# Mutating a minibinder against a Knr4/Smi1-like protein

The target is a Knr4/Smi1-like domain-containing protein from Gammaproteobacteria.

Target sequence: MRYSDIVENWKRFAAVIDKLGGEVQSLFIDEPATKKEITILEGKLGFELPLSLKEVLLTFSKRVEFRWFFPDGYELDGDLSLISSGDRHWSLDGIVQFNDDKNGWKDEVFPNMDDPYDLVWHNKLAFHEVGNGDYLAIDLAQPGREPVVYLSHDDGEGHGIELAKDFKEFLFISSRLGCVGGEDWQWLPFIEDGKGYINPDCDIAVKFRETLGVKA

The binding site combines aspartate-rich loops with helices bearing aromatic and aliphatic side chains. A 63-residue minibinder meets it with two strands and its second helix.

Starting binder: GILQFRAKNLKGQYRIIEYDPDPDLTVEEKIEGFKEFLELYKDEYSEEALEKVLKVFEYLVRQ

A model of the two together, with the target as the first chain:
């Protein structure tokens, strides 16, 4: 899958949302970052970026926004009924703030690394706030691995679930599912057996695209 | 406005605790009021679950 395929998928979903009478609030893709911008960011963070995130920033885009909503009263059937919106955003300029905000939760609410719930909040680089106090983050604690993980502030079922093996794979997978909103109830239907990762080829994912008439 | 907190009860069910603090109260008055409110849930949730809900509330009202 190429980065251009991500953009084509976003456009296909946006067109369907417009046709349904929903709202495409934003669809924006900035130029890639420079190496200097990456060096400055790593200096601010105090550590090197995960390799998959650095690649995406350098080769695809330093800032994206894709935000859409189904029309009021529109509801998919069955296992898909809680899906109502799409949201995918990150920016090189925003990562420090997102990570600082996440560390506020970690330090003040979830400080105990001996508590399995709290431990999920530690050793993460947040890149995407969900908006309800939850975050999407890259796990920094596992040598040779950098999965995307969900951080719940309030006992969400998605807490600690790995959504994708790395940031790049998360973008590819997410684009095939219209970048359904960050809230765990929106992407949980695509997790088979309650174990990560998101499966964009599972029966529920196929039904989602078929119902919307999207080939992705 | 109304604040909502997901929490797992003693029956293993995910429920939503709702609370609408008076906006004119001080932060400390809001926290004390919420502690008294959570007493209503002591038979439904573990002490650990209610402690986490309280910590989340404290963090949010101090923002």
């Amino acid at each position: 899958m190429r980065y251009s395929d991500i953009v084509e998928n976003w456009k296909r979903f946006a067109a369907v949302i417009d046709k349904l009478g929903g709202e495409v609030q934003s669809l924006f893709i900035d130029e890639p970052a420079t190496k200097k911008e990456i060096t400055i960011l790593e200096g601010k963070l105090g550590f090197e970026l995960p390799l998959s995130l650095k690649e995406v920033l350098l080769t695809f885009s330093k800032r994206v926004e894709f935000r859409w909503f189904f029309p009021d009263g529109y509801e998919l059937d069955g296992d898909l009924s809680l899906i109502s919106s799409g949201d995918r955003h990150w920016s090189l300029d925003g990562i420090v703030q997102f990570n600082d905000d996440k560390n506020g939760w970690k330090d003040e609410v979830f400080p105990n690394m001996d508590d399995p719930y709290d431990l999920v909040w530690h050793n993460k680089l947040a890149f995407h706030e969900v908006g309800n106090g939850d975050y999407l983050a890259i796990d920094l604690a596992q040598p040779g691995r950098e999965p995307v993980v969900y951080l719940s502030h309030d006992d969400g079922e998605g807490h600690g679930i790995e959504l994708a093996k790395d940031f790049k794979e998360f973008l590819f997978i997410s684009s095939r599912l219209g970048c359904v909103g960050g809230e765990d109830w929106q992407w949980l239907p695509f997790i088979e057996d309650g174990k990560g990762y998101i499966n964009p080829d599972c029966d529920i994912a196929v039904k989602f695209r078929e119902t919307l008439g999207v080939k992705a | 406005g109304i604040l909502q907190f997901r929490a797992k009860n003693l029956k293993g069910q995910y429920r939503i605790i709702e609370y609408d603090p008076d906006p004119d109260l001080t932060v400390e008055e809001k926290i004390e009021g919420f502690k008294e409110f959570l007493e209503l849930y002591k038979d439904e949730y573990s002490e650990e679950a209610l402690e986490k809900v309280l910590k989340v509330f404290e963090y949010l009202v101090r923002q």

On the target, the site includes Trp105, Val109, Phe110, Asp115, Tyr117, Asp134, Asp184 and the loop from Ser152 to Glu157. Throughout, residues numbered above 100 belong to the target, and the rest to the binder. All structures and binding outcomes are computed rather than measured. Each variant is made from, and compared with, the best design so far, called the current lead.

## Variant 1

Is the predicted effect of Tyr59 to His on affinity positive, negative, or null?

Result: Negative. Tyr59, in the binder's second helix, lies against the target's Gly104, Trp105, Glu108 and Val109 and hydrogen-bonds to the Trp105 backbone. Histidine loses that bond and the Glu108 contact, probably because its smaller ring cannot reach as far. The salt bridge from Lys52 to Asp115 and the hydrogen bond from Lys55 to the Val109 backbone also disappear.

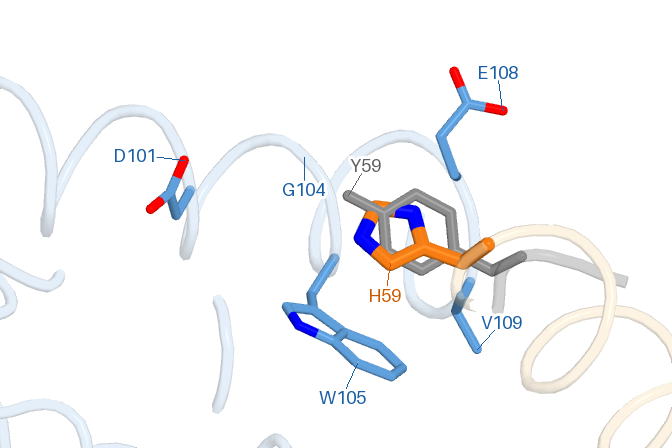
Tyr59 to His near Gly104, Trp105, Glu108 and Val109, with the old side chain gray, the new one orange and target residues blue. The close-ups each come from a single predicted structure, whose polar contacts are dashed; some don't hold up in repeat predictions, and the text doesn't count them.

## Variant 2

Could Lys52 to Arg with Val56 to Arg weaken the interaction with the target?

Result: Yes, it is predicted to weaken it greatly. In the second helix, position 52 trades salt bridges with Asp115 and Asp118 for one with Asp155. Arg56 retains valine's contacts with Trp105 and His153, touches Asp154, bonds to the His153 backbone and also pairs with Asp155. The added contacts do not explain the decline, though the arginines may compete for that aspartate.

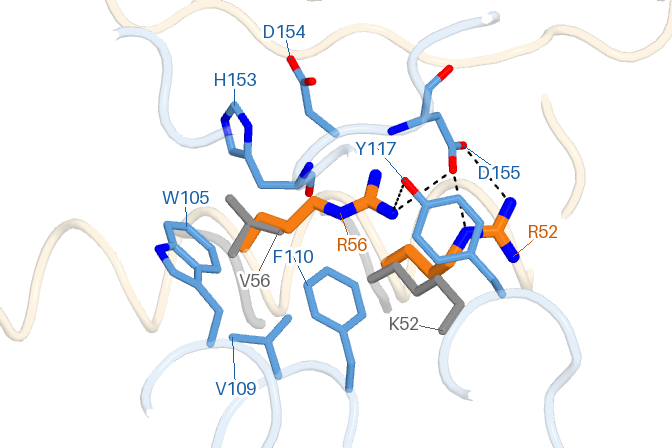
Lys52 to Arg and Val56 to Arg, with target Trp105, Tyr117, His153 and Asp155.

## Variant 3

Is the binder expected to bind better with Tyr59 to Val?

Result: No, far worse. The binder can no longer be placed reliably on the target. Valine is hydrophobic but short, so it probably cannot cover tyrosine's patch from Gly104 to Val109, and it has no hydroxyl for the Trp105 backbone. Its branched shape is also less suited to a helix.

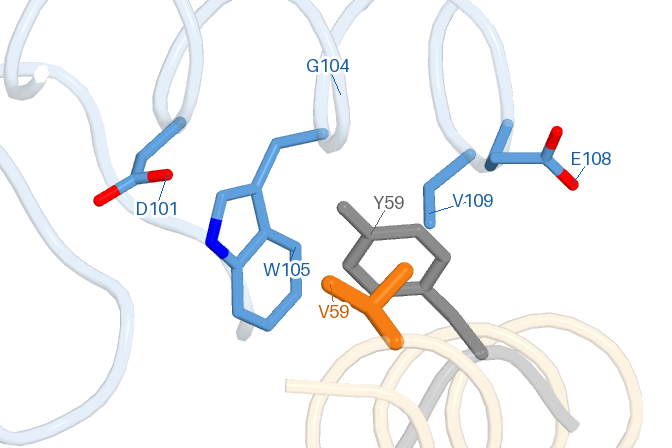
Tyr59 to Val, with target Gly104, Trp105, Glu108 and Val109.

## Variant 4

Does Lys11 to Arg with Lys52 to Arg hurt binding?

Result: No, it is predicted to help, and this variant becomes the current lead. Arg52 leaves lysine's partners, Asp115 and Asp118, to pair with Asp155 and rest against Phe110 and Tyr117. Arginine's flat, charged tip suits such a mix of acid and aromatic rings. Elsewhere, Tyr14 in the second strand loses contact with Asp155.

Position 11, in a loop, has no lasting target contact before or after. Arg52 is thus the likelier contributor, although neither mutation is tested alone.

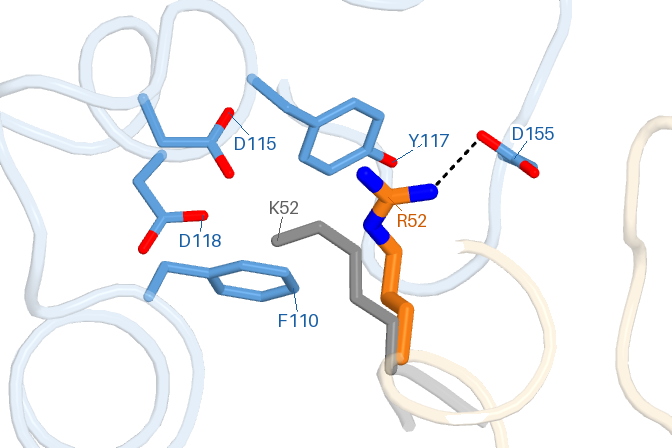
Lys52 to Arg, with target Phe110, Asp115, Tyr117, Asp118 and Asp155.

## Variant 5

A design should be at least as good as the current lead. Does Gln4 to Arg clear that bar?

Result: Yes, it roughly matches it in predicted binding, but is not carried forward. Both side chains, on the first strand, only graze Asp154. Extra positive charge seems to offer little without a close partner.

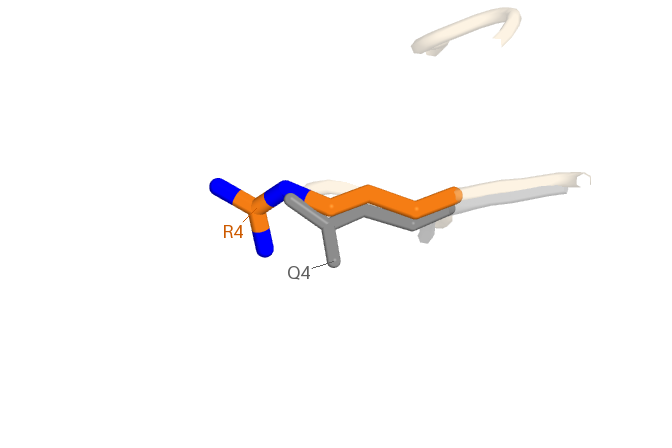
Gln4 to Arg, with no target residue near enough to be drawn.

## Variant 6

What is the call on Arg6 to Pro: keep, cut, or indifferent?

Result: Cut; predicted binding worsens sharply. From the first strand, Arg6 forms salt bridges with Asp134, Asp154 and Asp184, hydrogen-bonds to Ser152 and lies against Asp154 and Gly156. It also makes a backbone hydrogen bond with Asp154. With proline, no dependable binding arrangement emerges. Proline lacks both the charge and a backbone NH, and may distort the strand.

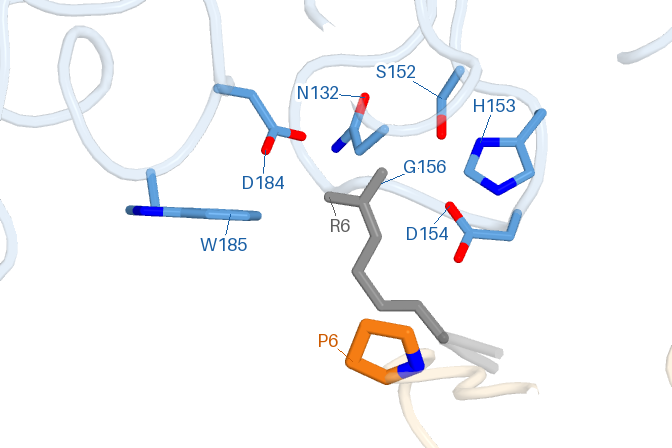
Arg6 to Pro, overlaid on the earlier design's pose, with target Ser152, Asp154 and Asp184.

## Variant 7

Is the predicted effect of Val56 to Arg with Gln63 to Arg positive, negative, or null?

Result: Strongly negative. Arg56 again extends beyond valine's Trp105 and His153 contacts to pair with Asp155, and now touches Phe110. Meanwhile, Arg52 loses Phe110 and Lys8 loses its backbone hydrogen bond to Asp155. The binder's last residue, previously without a stable contact, merely brushes Trp105. A plausible reading is that Arg56 crowds its neighbors, though Arg63 may share the blame.

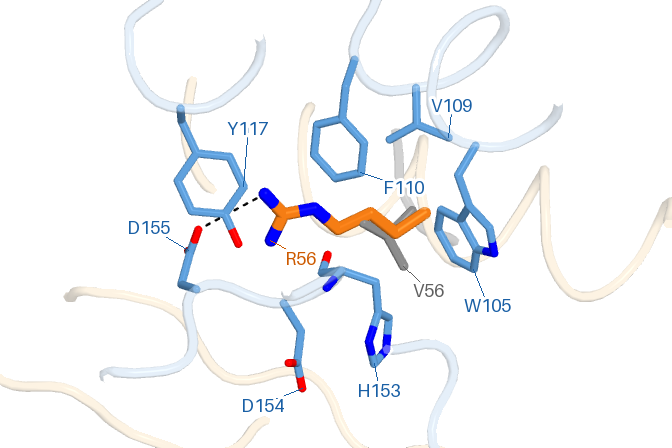
Val56 to Arg, with target Trp105, Phe110, His153 and Asp155.

## Variant 8

Could Arg6 to Gln weaken the interaction with the target?

Result: Yes, the modelled interaction is much weaker. Glutamine preserves the backbone bond with Asp154 and leans on Trp185, but the salt bridges and the Ser152 bond are gone. Lys8 loses its bond to Asp155, while Tyr14 gains one to the Glu157 backbone. A neutral polar group appears unable to replace a positive charge among these aspartates.

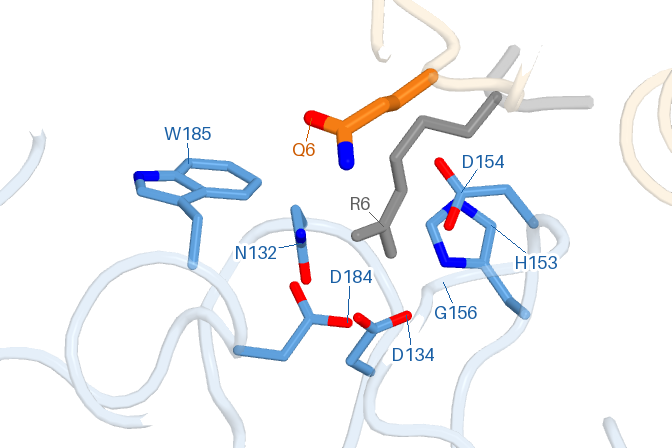
Arg6 to Gln, with target Asp134, Asp154, Asp184 and Trp185.

## Variant 9

Is the binder expected to bind better with Arg6 to His?

Result: No, much worse. Its position on the target becomes uncertain, so new contacts cannot be read. Histidine is shorter than arginine and mostly uncharged at neutral pH, which probably leaves it unable to bridge Asp134, Asp154 and Asp184.

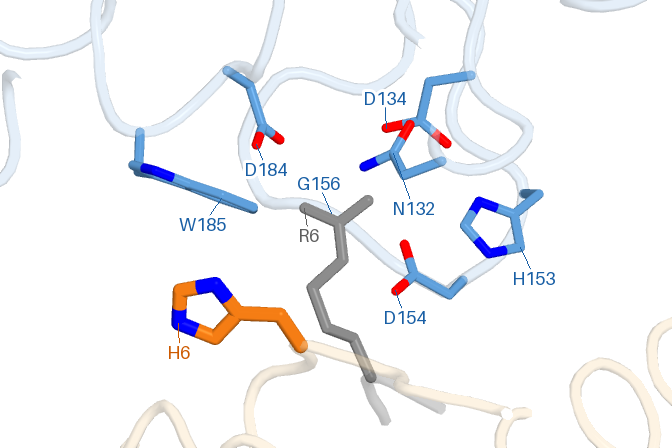
Arg6 to His, with target Asp134, Asp154 and Asp184.

## Variant 10

Does Ala7 to Ile with Lys8 to Arg hurt binding?

Result: Yes, it hurts predicted binding. Both mutations lie in the first strand. Position 7 still only skims Asp154 and Asp155, and position 8 keeps its backbone hydrogen bond to Asp155. The contacts do not explain the loss or show which mutation causes it.

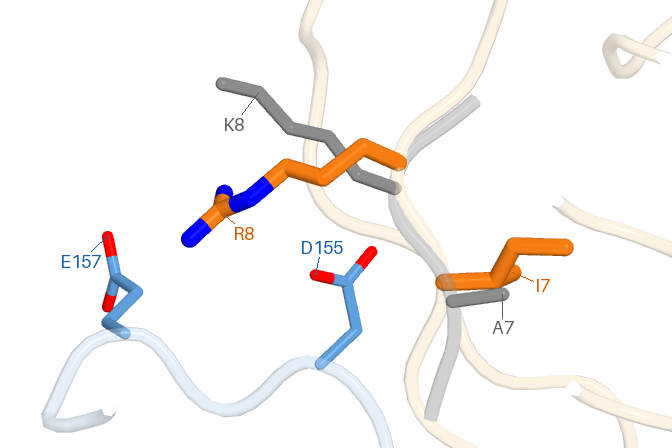
Ala7 to Ile and Lys8 to Arg, with target Asp155 and Glu157.

## Variant 11

Does Gln4 to Leu with Arg52 to Glu at least match the current lead?

Result: No, its predicted binding falls far short, and no trustworthy complex emerges. Gln4 has only a glancing contact to lose, whereas Arg52 engages Phe110, Tyr117 and Asp155. Glutamate would bring a negative charge toward that aspartate, so repulsion is a likely cause, although the leucine's effect is not separated out.

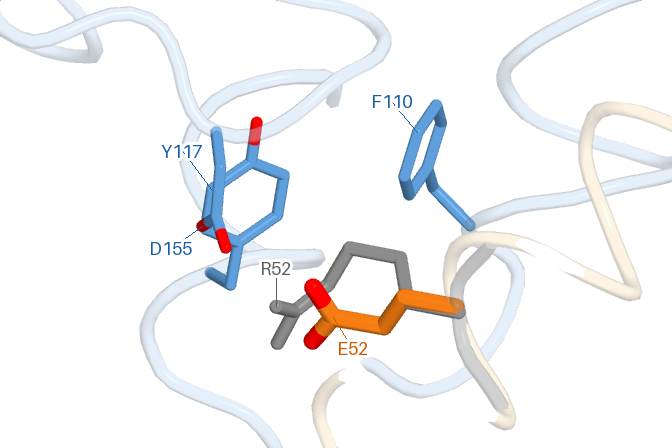
Arg52 to Glu, overlaid on the earlier design's pose, with target Phe110, Tyr117 and Asp155.

## Variant 12

What is the call on Arg6 to Thr with Val56 to Tyr: keep, cut, or indifferent?

Result: Cut; computed binding is far poorer. Thr6 hydrogen-bonds to Asn132 and Asp154 and touches Trp185, but forms no salt bridges. Tyr56 adds Gly133 to valine's contacts. The binder shifts, bringing Gln4 against Asn132 and His153 and Phe5 against Asp154, while Lys8, Tyr14 and Arg52 lose contacts. The gains apparently cannot offset the losses, and either mutation could drive the shift.

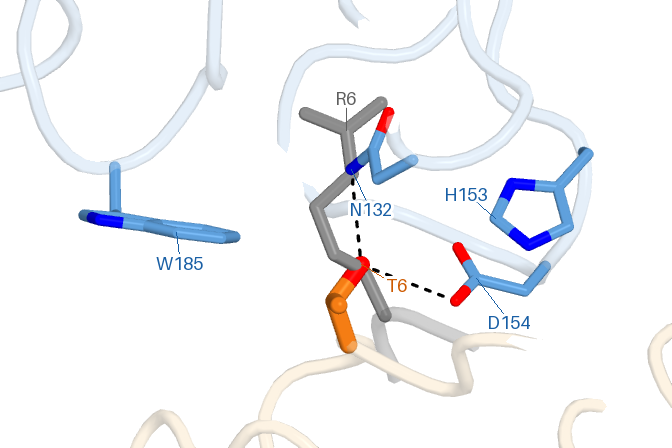
Arg6 to Thr, with the old binder overlaid on the new pose, beside target Asn132, Asp154 and Trp185.

## Variant 13

Is the predicted effect of Lys55 to Tyr on affinity positive, negative, or null?

Result: Negative, by a wide margin. Lys55, in the second helix, makes only light contact with Val109, yet with tyrosine the binder has no reliable placement. So slight a contact does not account for this. The ring may be too bulky here, or lysine's charge may complement the nearby Asp107 and Glu108.

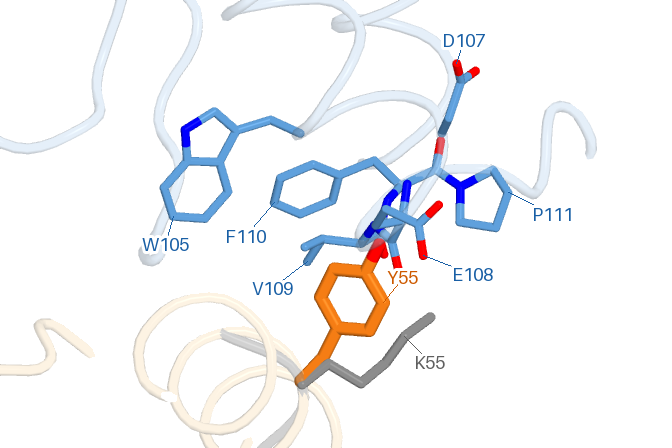
Lys55 to Tyr, overlaid on the earlier design's pose, with target Asp107, Glu108, Val109 and Pro111.

## Variant 14

Could Arg6 to Phe weaken the interaction with the target?

Result: Yes, it is expected to weaken it severely. The prediction yields no convincing bound position. Phenylalanine offers bulk, but its ring can form neither arginine's salt bridges nor its hydrogen bond to Ser152. As with the other replacements here, the missing charge is a likely cause.

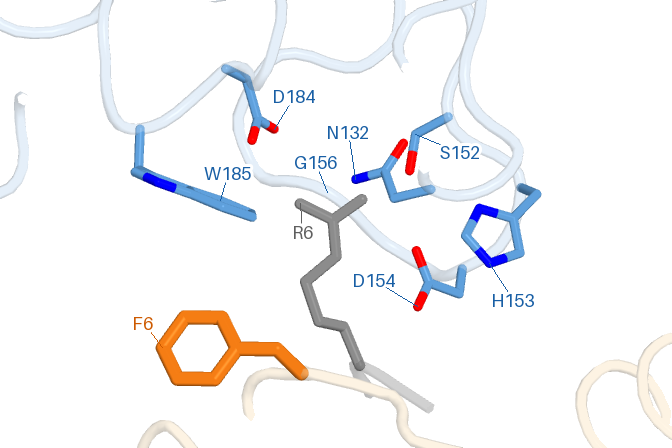
Arg6 to Phe, overlaid on the earlier design's pose, with target Ser152, Asp154 and Asp184.

## Variant 15

Is the binder expected to bind better with Ala7 to Phe and Lys8 to Arg?

Result: No, far worse. Phe7 presses against Asp154 and Asp155, which alanine hardly reaches, and Arg8 retains the backbone bond to Asp155. Tyr14 gains hydrogen bonds to the Asp155 and Glu157 backbones, but Arg6 loses its bond to Ser152. Variant 10 also carries Arg8, so the steeper decline points to phenylalanine, whose bulk may disturb neighboring Arg6.

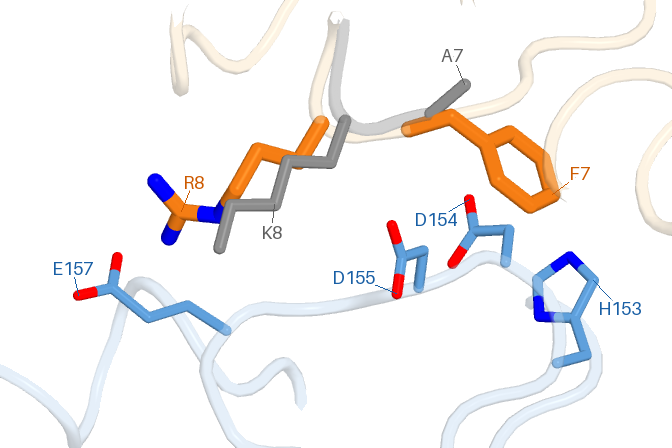
Ala7 to Phe and Lys8 to Arg, with target Asp154, Asp155 and Glu157.

## Variant 16

Does Glu48 to His hurt binding?

Result: No, it helps predicted binding, and this variant becomes the current lead. Glu48, in the second helix, has no persistent target contact, whereas histidine hydrogen-bonds to Asp115. The gain may come from that bond, from removing a negative charge near an acidic loop, or from both.

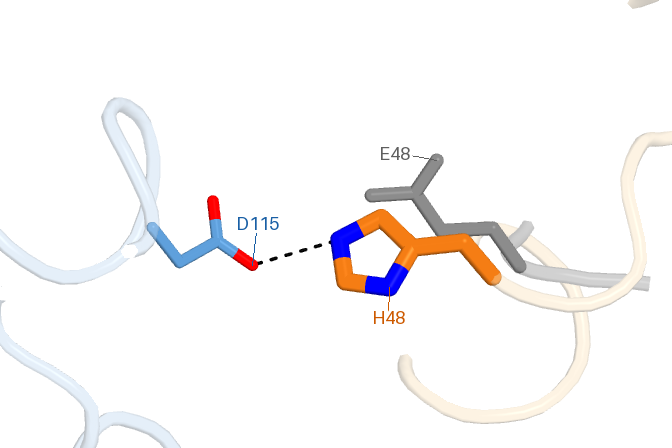
Glu48 to His, with target Asp115.

## Variant 17

Does Gln4 to Arg with Val56 to Arg clear the bar set by the current lead?

Result: No, it is predicted to fall far below it. Where Val56 rests on Trp105 and His153 in the current lead, this variant cannot be positioned with confidence. Arg4 alone makes little difference in variant 5, and every variant containing Arg56 fares much worse. The likely problem is a long, charged side chain in a spot suited to a compact, nonpolar one.

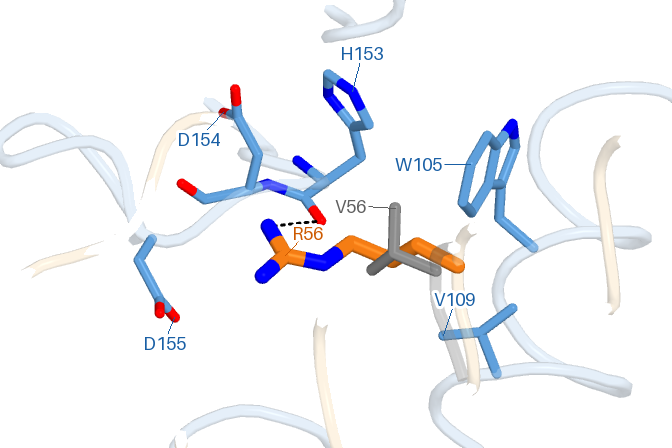
Val56 to Arg, with target Trp105, His153 and Asp155.

## Variant 18

What is the call on Gln4 to Phe with Val56 to Ala: keep, cut, or indifferent?

Result: Cut; modelled binding drops steeply. Ala56 still meets Trp105 and His153, though with less surface to offer. Phe4 brushes Asn132, His153 and Trp185 as well as Asp154. Phe5 gains contact with Asp154 and Arg6 with Trp185, but Arg6 loses its Ser152 bond and its backbone bond and packing with Asp154. Either a displaced first strand or looser packing at position 56 could be responsible.

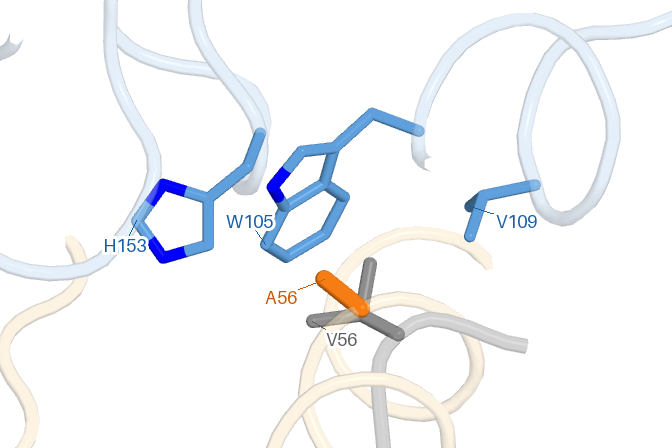
Val56 to Ala, with target Trp105, Val109 and His153.

## The final design

The best design is variant 16, carrying Lys11 to Arg, Glu48 to His and Lys52 to Arg. It is predicted to bind far better than the starting binder, and its interface is modelled with confidence.

Final binder: GILQFRAKNLRGQYRIIEYDPDPDLTVEEKIEGFKEFLELYKDEYSEHALERVLKVFEYLVRQ

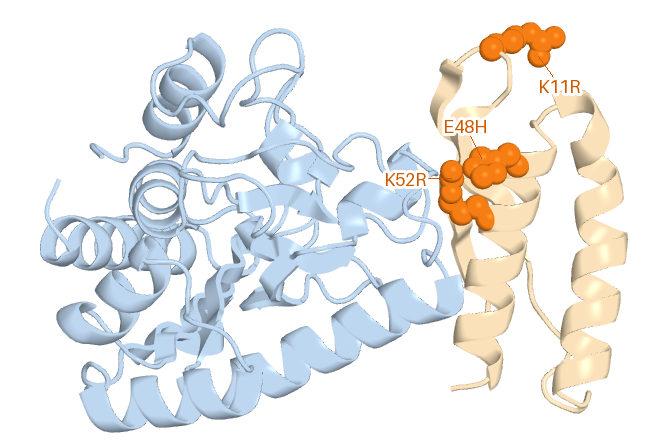
The whole final complex, with the target pale blue, the binder pale orange and side chains that differ from the start as orange spheres.

## What this target wants from a binder

The predictions favor positive charge placed where it can meet the target's aspartates. Binder Arg6, bridging Asp134, Asp154 and Asp184, is the clearest case, since every variant replacing it fares far worse. Arginine also appears to suit position 52, between Asp155, Phe110 and Tyr117. At position 48, histidine bonding to Asp115 is preferred to glutamate.

Around the target's Trp105 and Val109, they favor closely fitted packing from the second helix: compact valine at 56, tyrosine with its ring and hydroxyl at 59, and lysine over tyrosine at 55. Leu60 against Trp105 and Tyr14 against Glu157 also belong to the interface, though neither is varied, and Lys8 holds Asp155 through a backbone bond.

The predictions argue against removing Arg6 or shrinking Tyr59. Judging from paired mutations, they also disfavor an acid at 52, a much larger or smaller residue at 56, and bulk at 7 alongside arginine at 8. Added contacts are no guarantee of better predicted binding, especially when they displace existing ones.